The target is an HTH tetR-type domain-containing protein from Thermoprotei.

Target sequence: MELRERVLNLVREYYREKGSPPSMRHIARVLKVSTRTLYRAFPGGISQIYEMAGVPVAARRRRVPESLAEFYALYRRYLSRKGCGESLGTLLRFIREVREFVRARLGQAAVERLEEKPLSTFNKIARVYLEVEGGEG

Starting minibinder sequence: SIIREEAARELRELVMSMPSRRDVEAFYRIVEFLVRAEARRRGLDPREAARQVRRIFREGERRKRRAAQ

This is the structural model for those sequences.
Amino acid sequence: MELRERVLNLVREYYREKGSPPSMRHIARVLKVSTRTLYRAFPGGISQIYEMAGVPVAARRRRVPESLAEFYALYRRYLSRKGCGESLGTLLRFIREVREFVRARLGQAAVERLEEKPLSTFNKIARVYLEVEGGEG
Amino acid sequence: SIIREEAARELRELVMSMPSRRDVEAFYRIVEFLVRAEARRRGLDPREAARQVRRIFREGERRKRRAAQ
Repeated sequence: MELRERVLNLVREYYREKGSPPSMRHIARVLKVSTRTLYRAFPGGISQIYEMAGVPVAARRRRVPESLAEFYALYRRYLSRKGCGESLGTLLRFIREVREFVRARLGQAAVERLEEKPLSTFNKIARVYLEVEGGEG
Repeated sequence: SIIREEAARELRELVMSMPSRRDVEAFYRIVEFLVRAEARRRGLDPREAARQVRRIFREGERRKRRAAQ
């Protein structure tokens, strides 16, 4: 099995078991290779490895803010319901739809107040939006 | 370029509307990830795409500071 494939499999297995990806040093230690050898195989370093292994952005940092992790989960729920992939366009559309949900029910002033609130407040509203849109029988 | 001017303007406006630096940084990380992924799909340099995102967010922060004065 080639070194590159061994690295990616290790990272995927580690992430599945631990909920966070391993460091470059950890990978080198487990595979008994130097970090120089890993950089030769992956010139983009740890960032390249995580991208190729499919590690989500939220999982690439050990201390991901809770509001960011929650936002991303809600965005993925939205994408799943729409049958769409992750893109800048769908991200912006998700945000616009949540804001429009507020505008339609509470008016423009409420949208402006929402824009002044922390991401955690946006997340609470987005959850309600998704439940309303998905809760109909 | 991978980010159209319309999307860039919308991103700058979103940055201006966000209340905290922590929220702006969180949003920046999500946008950067999505734009890098799109660059890779198109065979473009993901690092250059990330630099474009950084420039847009810096301009949004600059405009936010001016609007607050």

All structures and effects on binding are computational predictions, not measurements.

The first design introduces A7Y, where the binder's Ala7 only grazes target Leu88 and Leu92. With A7Y installed, the binder is predicted to be superior. The pose shifts, and Tyr7 lies against both leucines and target Gly89, probably covering a hydrophobic patch that alanine leaves open. The mutation is kept.

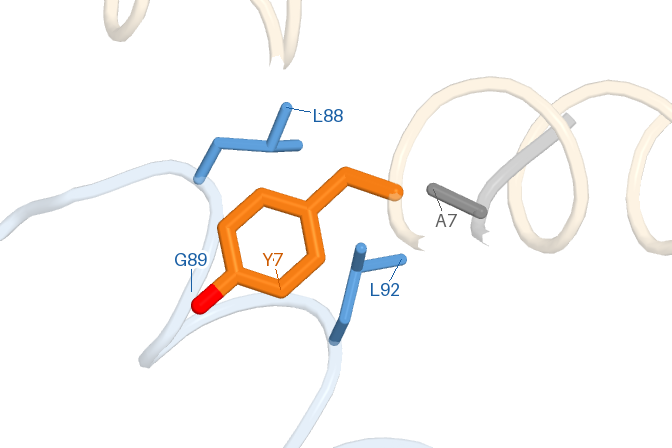
A7Y, with the old side chain gray, the new one orange, and target Leu88, Gly89 and Leu92 blue. Throughout, dashed lines are the polar contacts of just the one model drawn; the text goes by what most predictions agree on, which may be fewer bonds.

F27M+E61M changes the binder's Phe27, which rests on target Leu91 and Ile95, and its Glu61, which has no lasting contact. With both in place, predicted binding rises. Met27 meets target Phe71 and Ile95, and binder Ser17 now reaches target Glu115. Met61 stays off the interface, so a better fit of flexible Met27 is plausible, though not isolated. Both mutations carry forward.

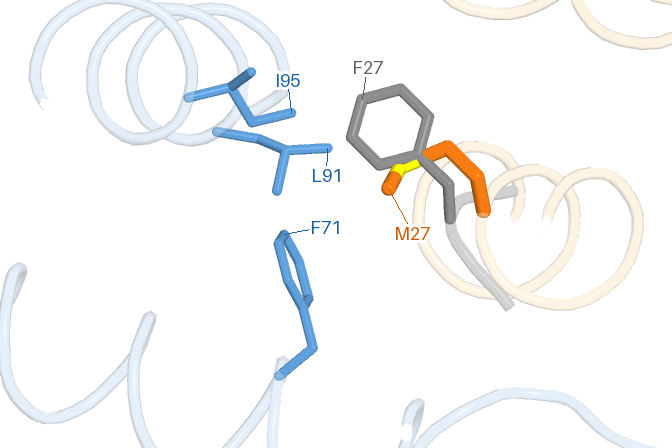
F27M beside target Phe71, Leu91 and Ile95.

In L11F+L14F+R29K, binder Leu11 starts against target Leu88 and Leu92, Leu14 against target Ile95, and Arg29 at the edge of target Val64, Pro65 and Leu68. Modelled binding suffers greatly. No reliable pose emerges, perhaps because the rings crowd the binder's first helix against the target.

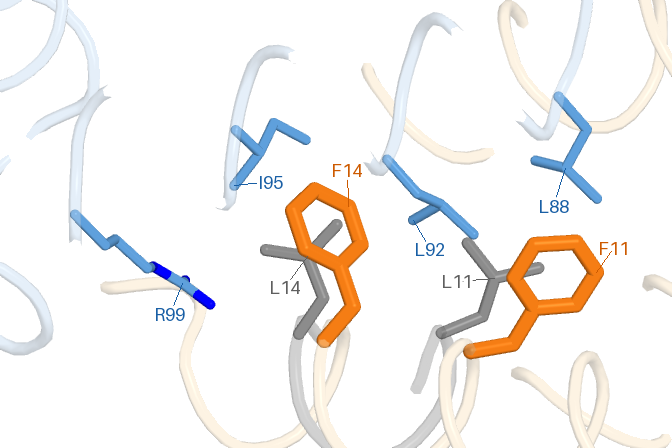
L11F+L14F near target Leu88, Leu92, Ile95 and Arg99.

I30H+A37G alters the binder's second helix, where Ile30 nestles among target Leu68, Phe71 and Leu91 and Ala37 has no steady partner. Judged against the best design so far, the pair confers greatly diminished predicted binding. His30 meets target Tyr72 and Tyr75 instead, and although contacts appear elsewhere, binder Leu34 loses target Ser87. A polar ring may suit the hydrophobic site poorly, and glycine may loosen the helix.

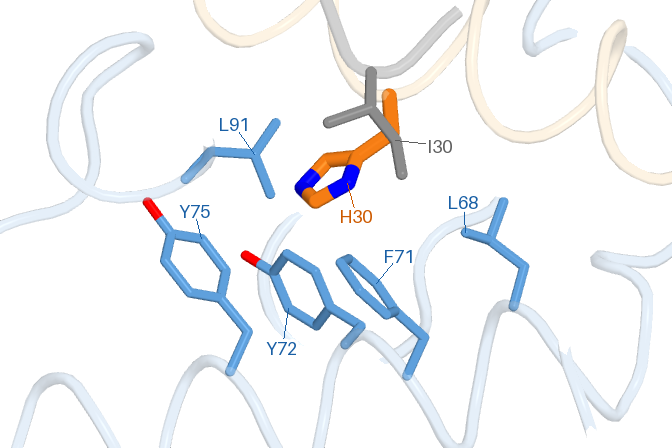
I30H among target Leu68, Phe71, Tyr72, Tyr75 and Leu91.

D23P replaces binder Asp23, which touches target Pro118 and Leu119 and hydrogen-bonds to the latter's backbone. What follows for predicted binding is severe impairment. The binder cannot be placed with confidence, likely because proline forfeits that bond and constrains the second helix.

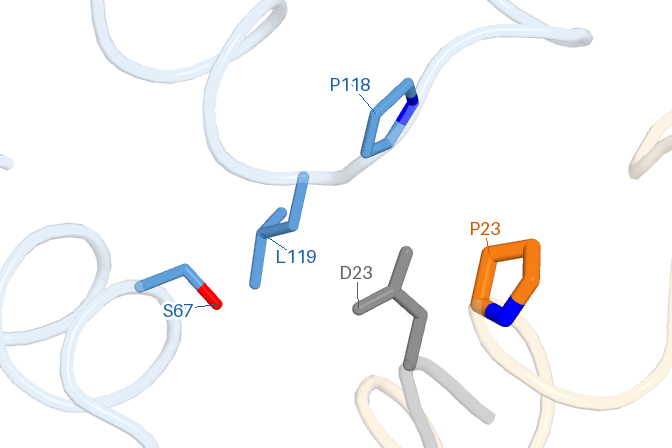
D23P near target Ser67, Pro118 and Leu119.

E10D+R29M+R40N changes binder Glu10, which touches target Leu92 and forms a salt bridge with target Arg96, along with the binder's peripheral Arg29 and noncontacting Arg40. With these installed, the binder is expected to be far inferior. Its position is uncertain. The shorter aspartate may fall short of the salt bridge, but the three effects cannot be separated.

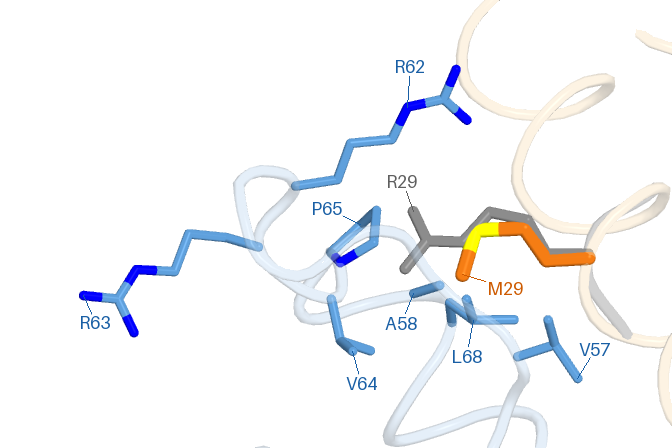
R29M, laid onto the earlier pose, near target Arg62, Val64, Pro65 and Leu68.

L14N+E32D replaces binder Leu14, which leans on target Ile95, and binder Glu32, which has no stable contact. With the pair in place, computed binding falls steeply. No dependable complex results; the small, polar asparagine probably gives up useful hydrophobic contact.

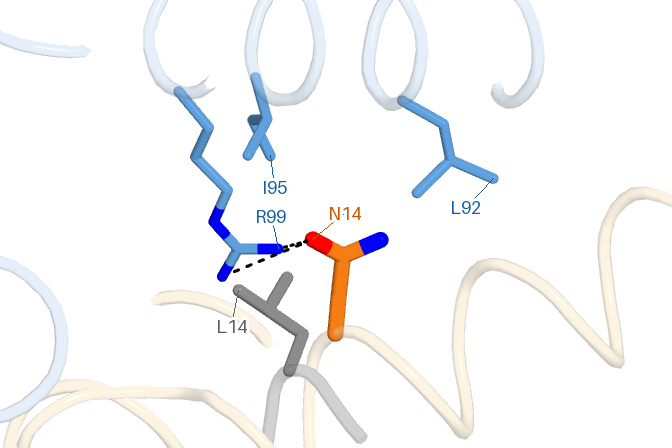
L14N near target Leu92, Ile95 and Arg99.

Y7F+E25V takes the hydroxyl from binder Tyr7, which covers target Leu88, Gly89 and Leu92, and changes the binder's noncontacting Glu25. Predicted binding suffers badly. With no trustworthy pose, contacts offer no explanation. Either the lost hydroxyl or valine's weak preference for helices could matter.

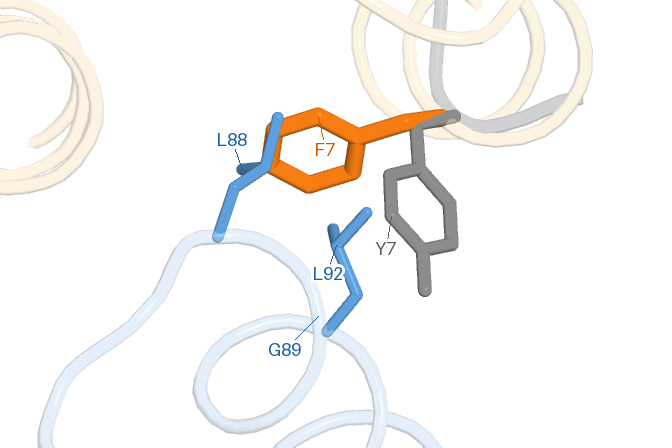
Y7F, laid onto the earlier pose, with target Leu88, Gly89 and Leu92.

Y7V+V35M changes the same tyrosine and binder Val35, another neighbor of target Leu88. Compared with the best design so far, it confers much weaker modelled binding. The placement is unresolved. Valine may cover too little of the leucine patch, while methionine may crowd it.

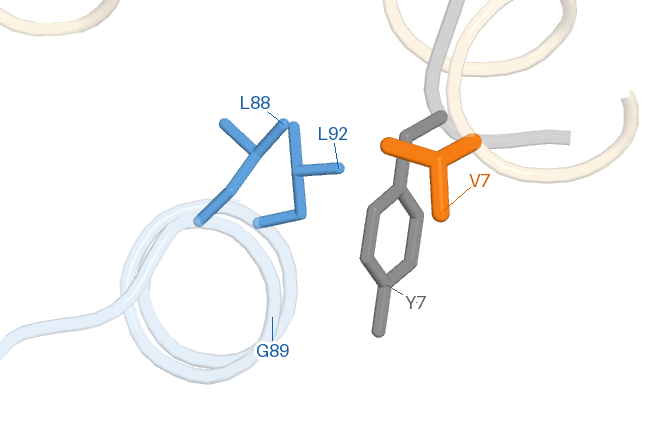
Y7V beside target Leu88, Gly89 and Leu92.

The binder is next changed by L11P, at the leucine touching target Leu88 and Leu92. The predicted consequence is major impairment. No convincing pose remains, as fits a proline that both disrupts the first helix and reduces hydrophobic contact.

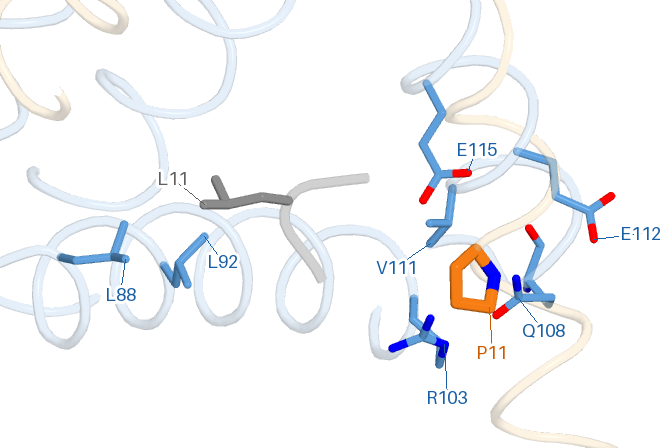
L11P, laid onto the earlier pose, with target residues including Leu88, Leu92 and Val111.

L11K puts lysine at that same leucine-facing position. With it installed, the binder is predicted to be far inferior. Its docking is uncertain, and the likely reason is the cost of burying a charge among hydrophobic side chains.

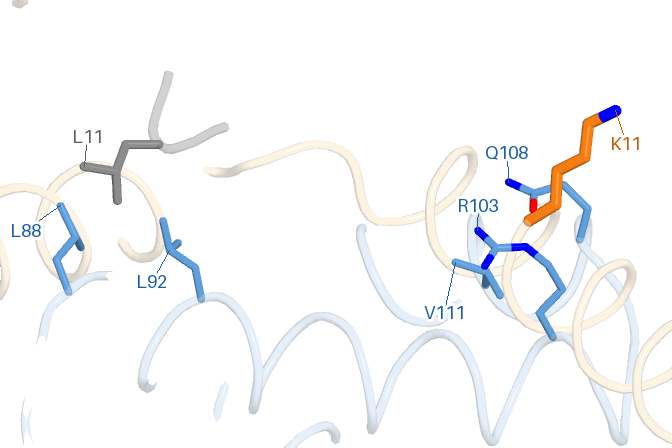
L11K, laid onto the earlier pose, with target residues including Leu88, Leu92 and Arg103.

D23L+M27T+R29Q alters three binder residues: Asp23, bonded to the backbone of target Leu119; Met27, against target Phe71 and Ile95; and the peripheral Arg29. With these in place, predicted binding falls sharply. No reliable arrangement is found. Leucine's side chain cannot make the hydrogen bond and threonine has less reach than methionine, so both may contribute.

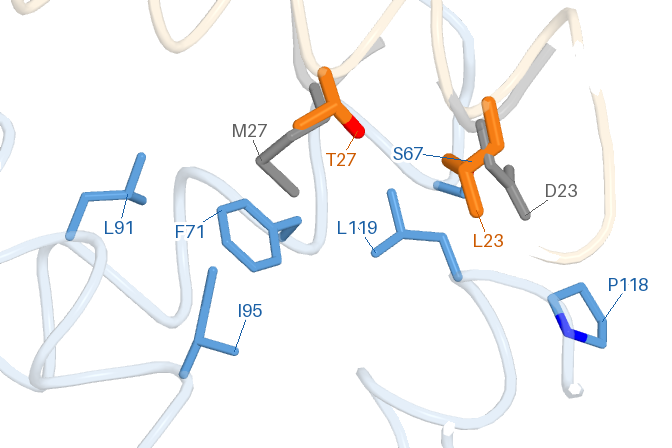
D23L+M27T, laid onto the earlier pose, near target Phe71, Ile95, Pro118 and Leu119.

S17A+E25F replaces binder Ser17, which touches target Glu115, and the binder's noncontacting Glu25. Computed binding suffers heavily. The pose is left in doubt. Losing a polar partner for target Glu115 could be responsible, as could placing a hydrophobic residue at binder position 25.

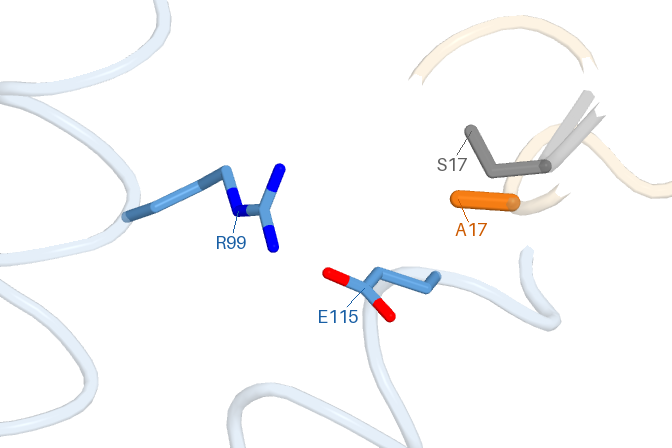
S17A near target Arg99 and Glu115.

I3L+E10D changes binder Ile3, a loop residue brushing target Leu88, and binder Glu10, the salt-bridge partner of target Arg96. Against the best design so far, it confers greatly diminished predicted binding. The complex is poorly defined. Both designs containing E10D fare badly, suggesting that glutamate's length matters, although neither isolates it.

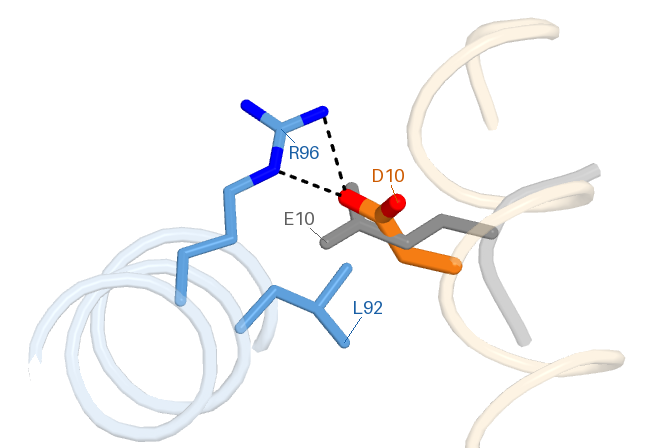
E10D beside target Leu92 and Arg96.

A37H+R40S changes Ala37 and Arg40 in the binder's second helix, neither in steady contact with the target. What follows for predicted binding is impairment. The new residues make no lasting contact either, so contacts do not explain the result.

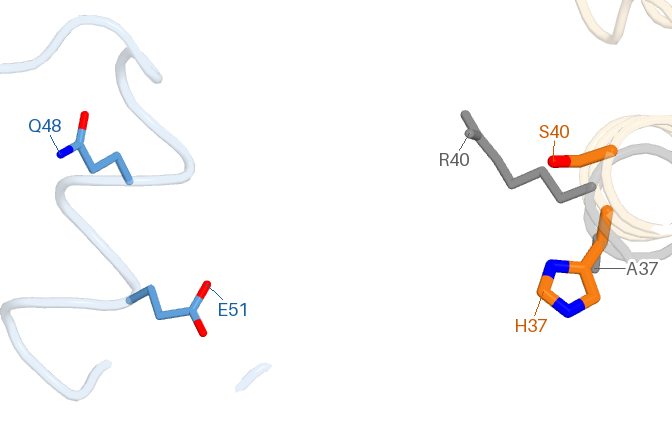
A37H+R40S with target Gln48 and Glu51.

In A26G+E32R+E38D, binder Ala26 starts against target Leu68, binder Glu32 has no stable partner, and binder Glu38 skims target Ser87 and Leu88. With all three installed, the binder is predicted to be far superior. Gly26 only brushes target Leu68, and neither Arg32 nor Asp38 holds a contact. The contacts do not account for the gain, and no single mutation can take the credit. All three carry forward.

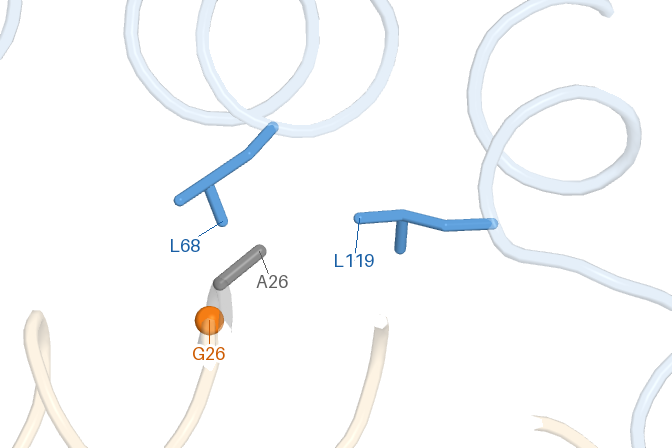
A26G near target Leu68 and Leu119.

S17K replaces binder Ser17, which lies against target Glu115. With it in place, predicted binding rises. Lys17 keeps that contact and adds a salt bridge to the glutamate, so its length and positive charge probably explain the gain. The mutation is kept.

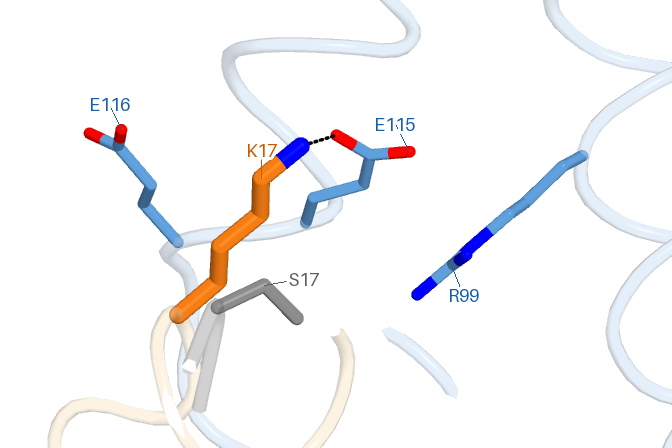
S17K near target Arg99, Glu115 and Glu116.

L11I+L14Q+R29L changes three binder residues: Leu11, against target Leu88; Leu14, now only grazing target Ile95 and Arg99; and Arg29, near the like-charged target Arg62. Modelled binding suffers. Ile11 retains target Leu88, Gln14 meets target Ile95, and Leu29 has no steady partner. Altered branching at position 11 or polarity at 14 may outweigh any relief of charge repulsion.

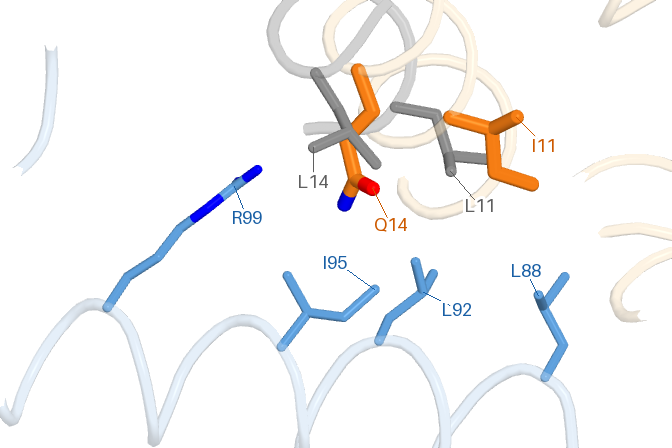
L11I+L14Q near target Leu88, Leu92, Ile95 and Arg99.

G26Q+L34G changes binder Gly26, lightly touching target Leu68, and binder Leu34, seated against target Glu86, Ser87 and Leu91. Judged against the best design so far, it confers far weaker predicted binding. No dependable pose remains. Removing leucine probably leaves a gap, and glutamine may be too large at position 26.

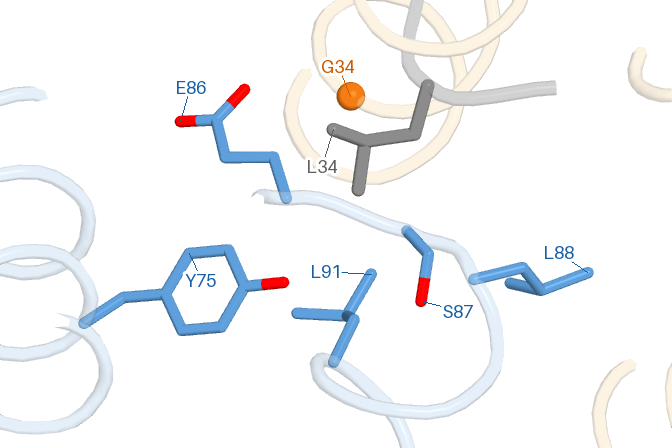
L34G near target Tyr75, Glu86, Ser87, Leu88 and Leu91.

The best design overall is A7Y+S17K+A26G+F27M+E32R+E38D+E61M, which has a confidently modelled interface and is predicted to bind far better than the starting binder.

Final sequence: SIIREEYARELRELVMKMPSRRDVEGMYRIVRFLVRADARRRGLDPREAARQVRRIFREGMRRKRRAAQ

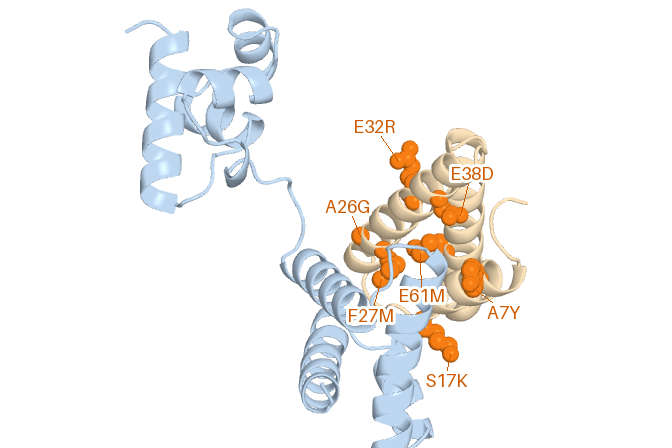
The final complex, with the target pale blue, the binder pale orange and the mutated side chains as orange spheres.

The predictions favor a binder that covers the target's hydrophobic helices. Binder Tyr7, Leu11, Val31 and Val35 gather around target Leu88, with the large tyrosine also reaching target Leu92. Binder Met27, Ile30 and Leu34 supply nonpolar bulk across target Leu68, Phe71, Tyr72 and Leu91. Around this core, the favored polar residues are glutamate at binder position 10 for target Arg96, lysine at 17 for target Glu115, and aspartate at 23 for the backbone of target Leu119. The binder's Gly26, Arg32 and Asp38 are favored as a set.

The clearest things to avoid in the binder are proline at 11 or 23 and lysine at 11. On the weaker evidence of combined mutations, the predictions also disfavor replacing Tyr7, shortening Glu10 or Leu34, aromatic rings at 11 and 14, polar residues at 14, 27 or 30, and hydrophobic residues at 25.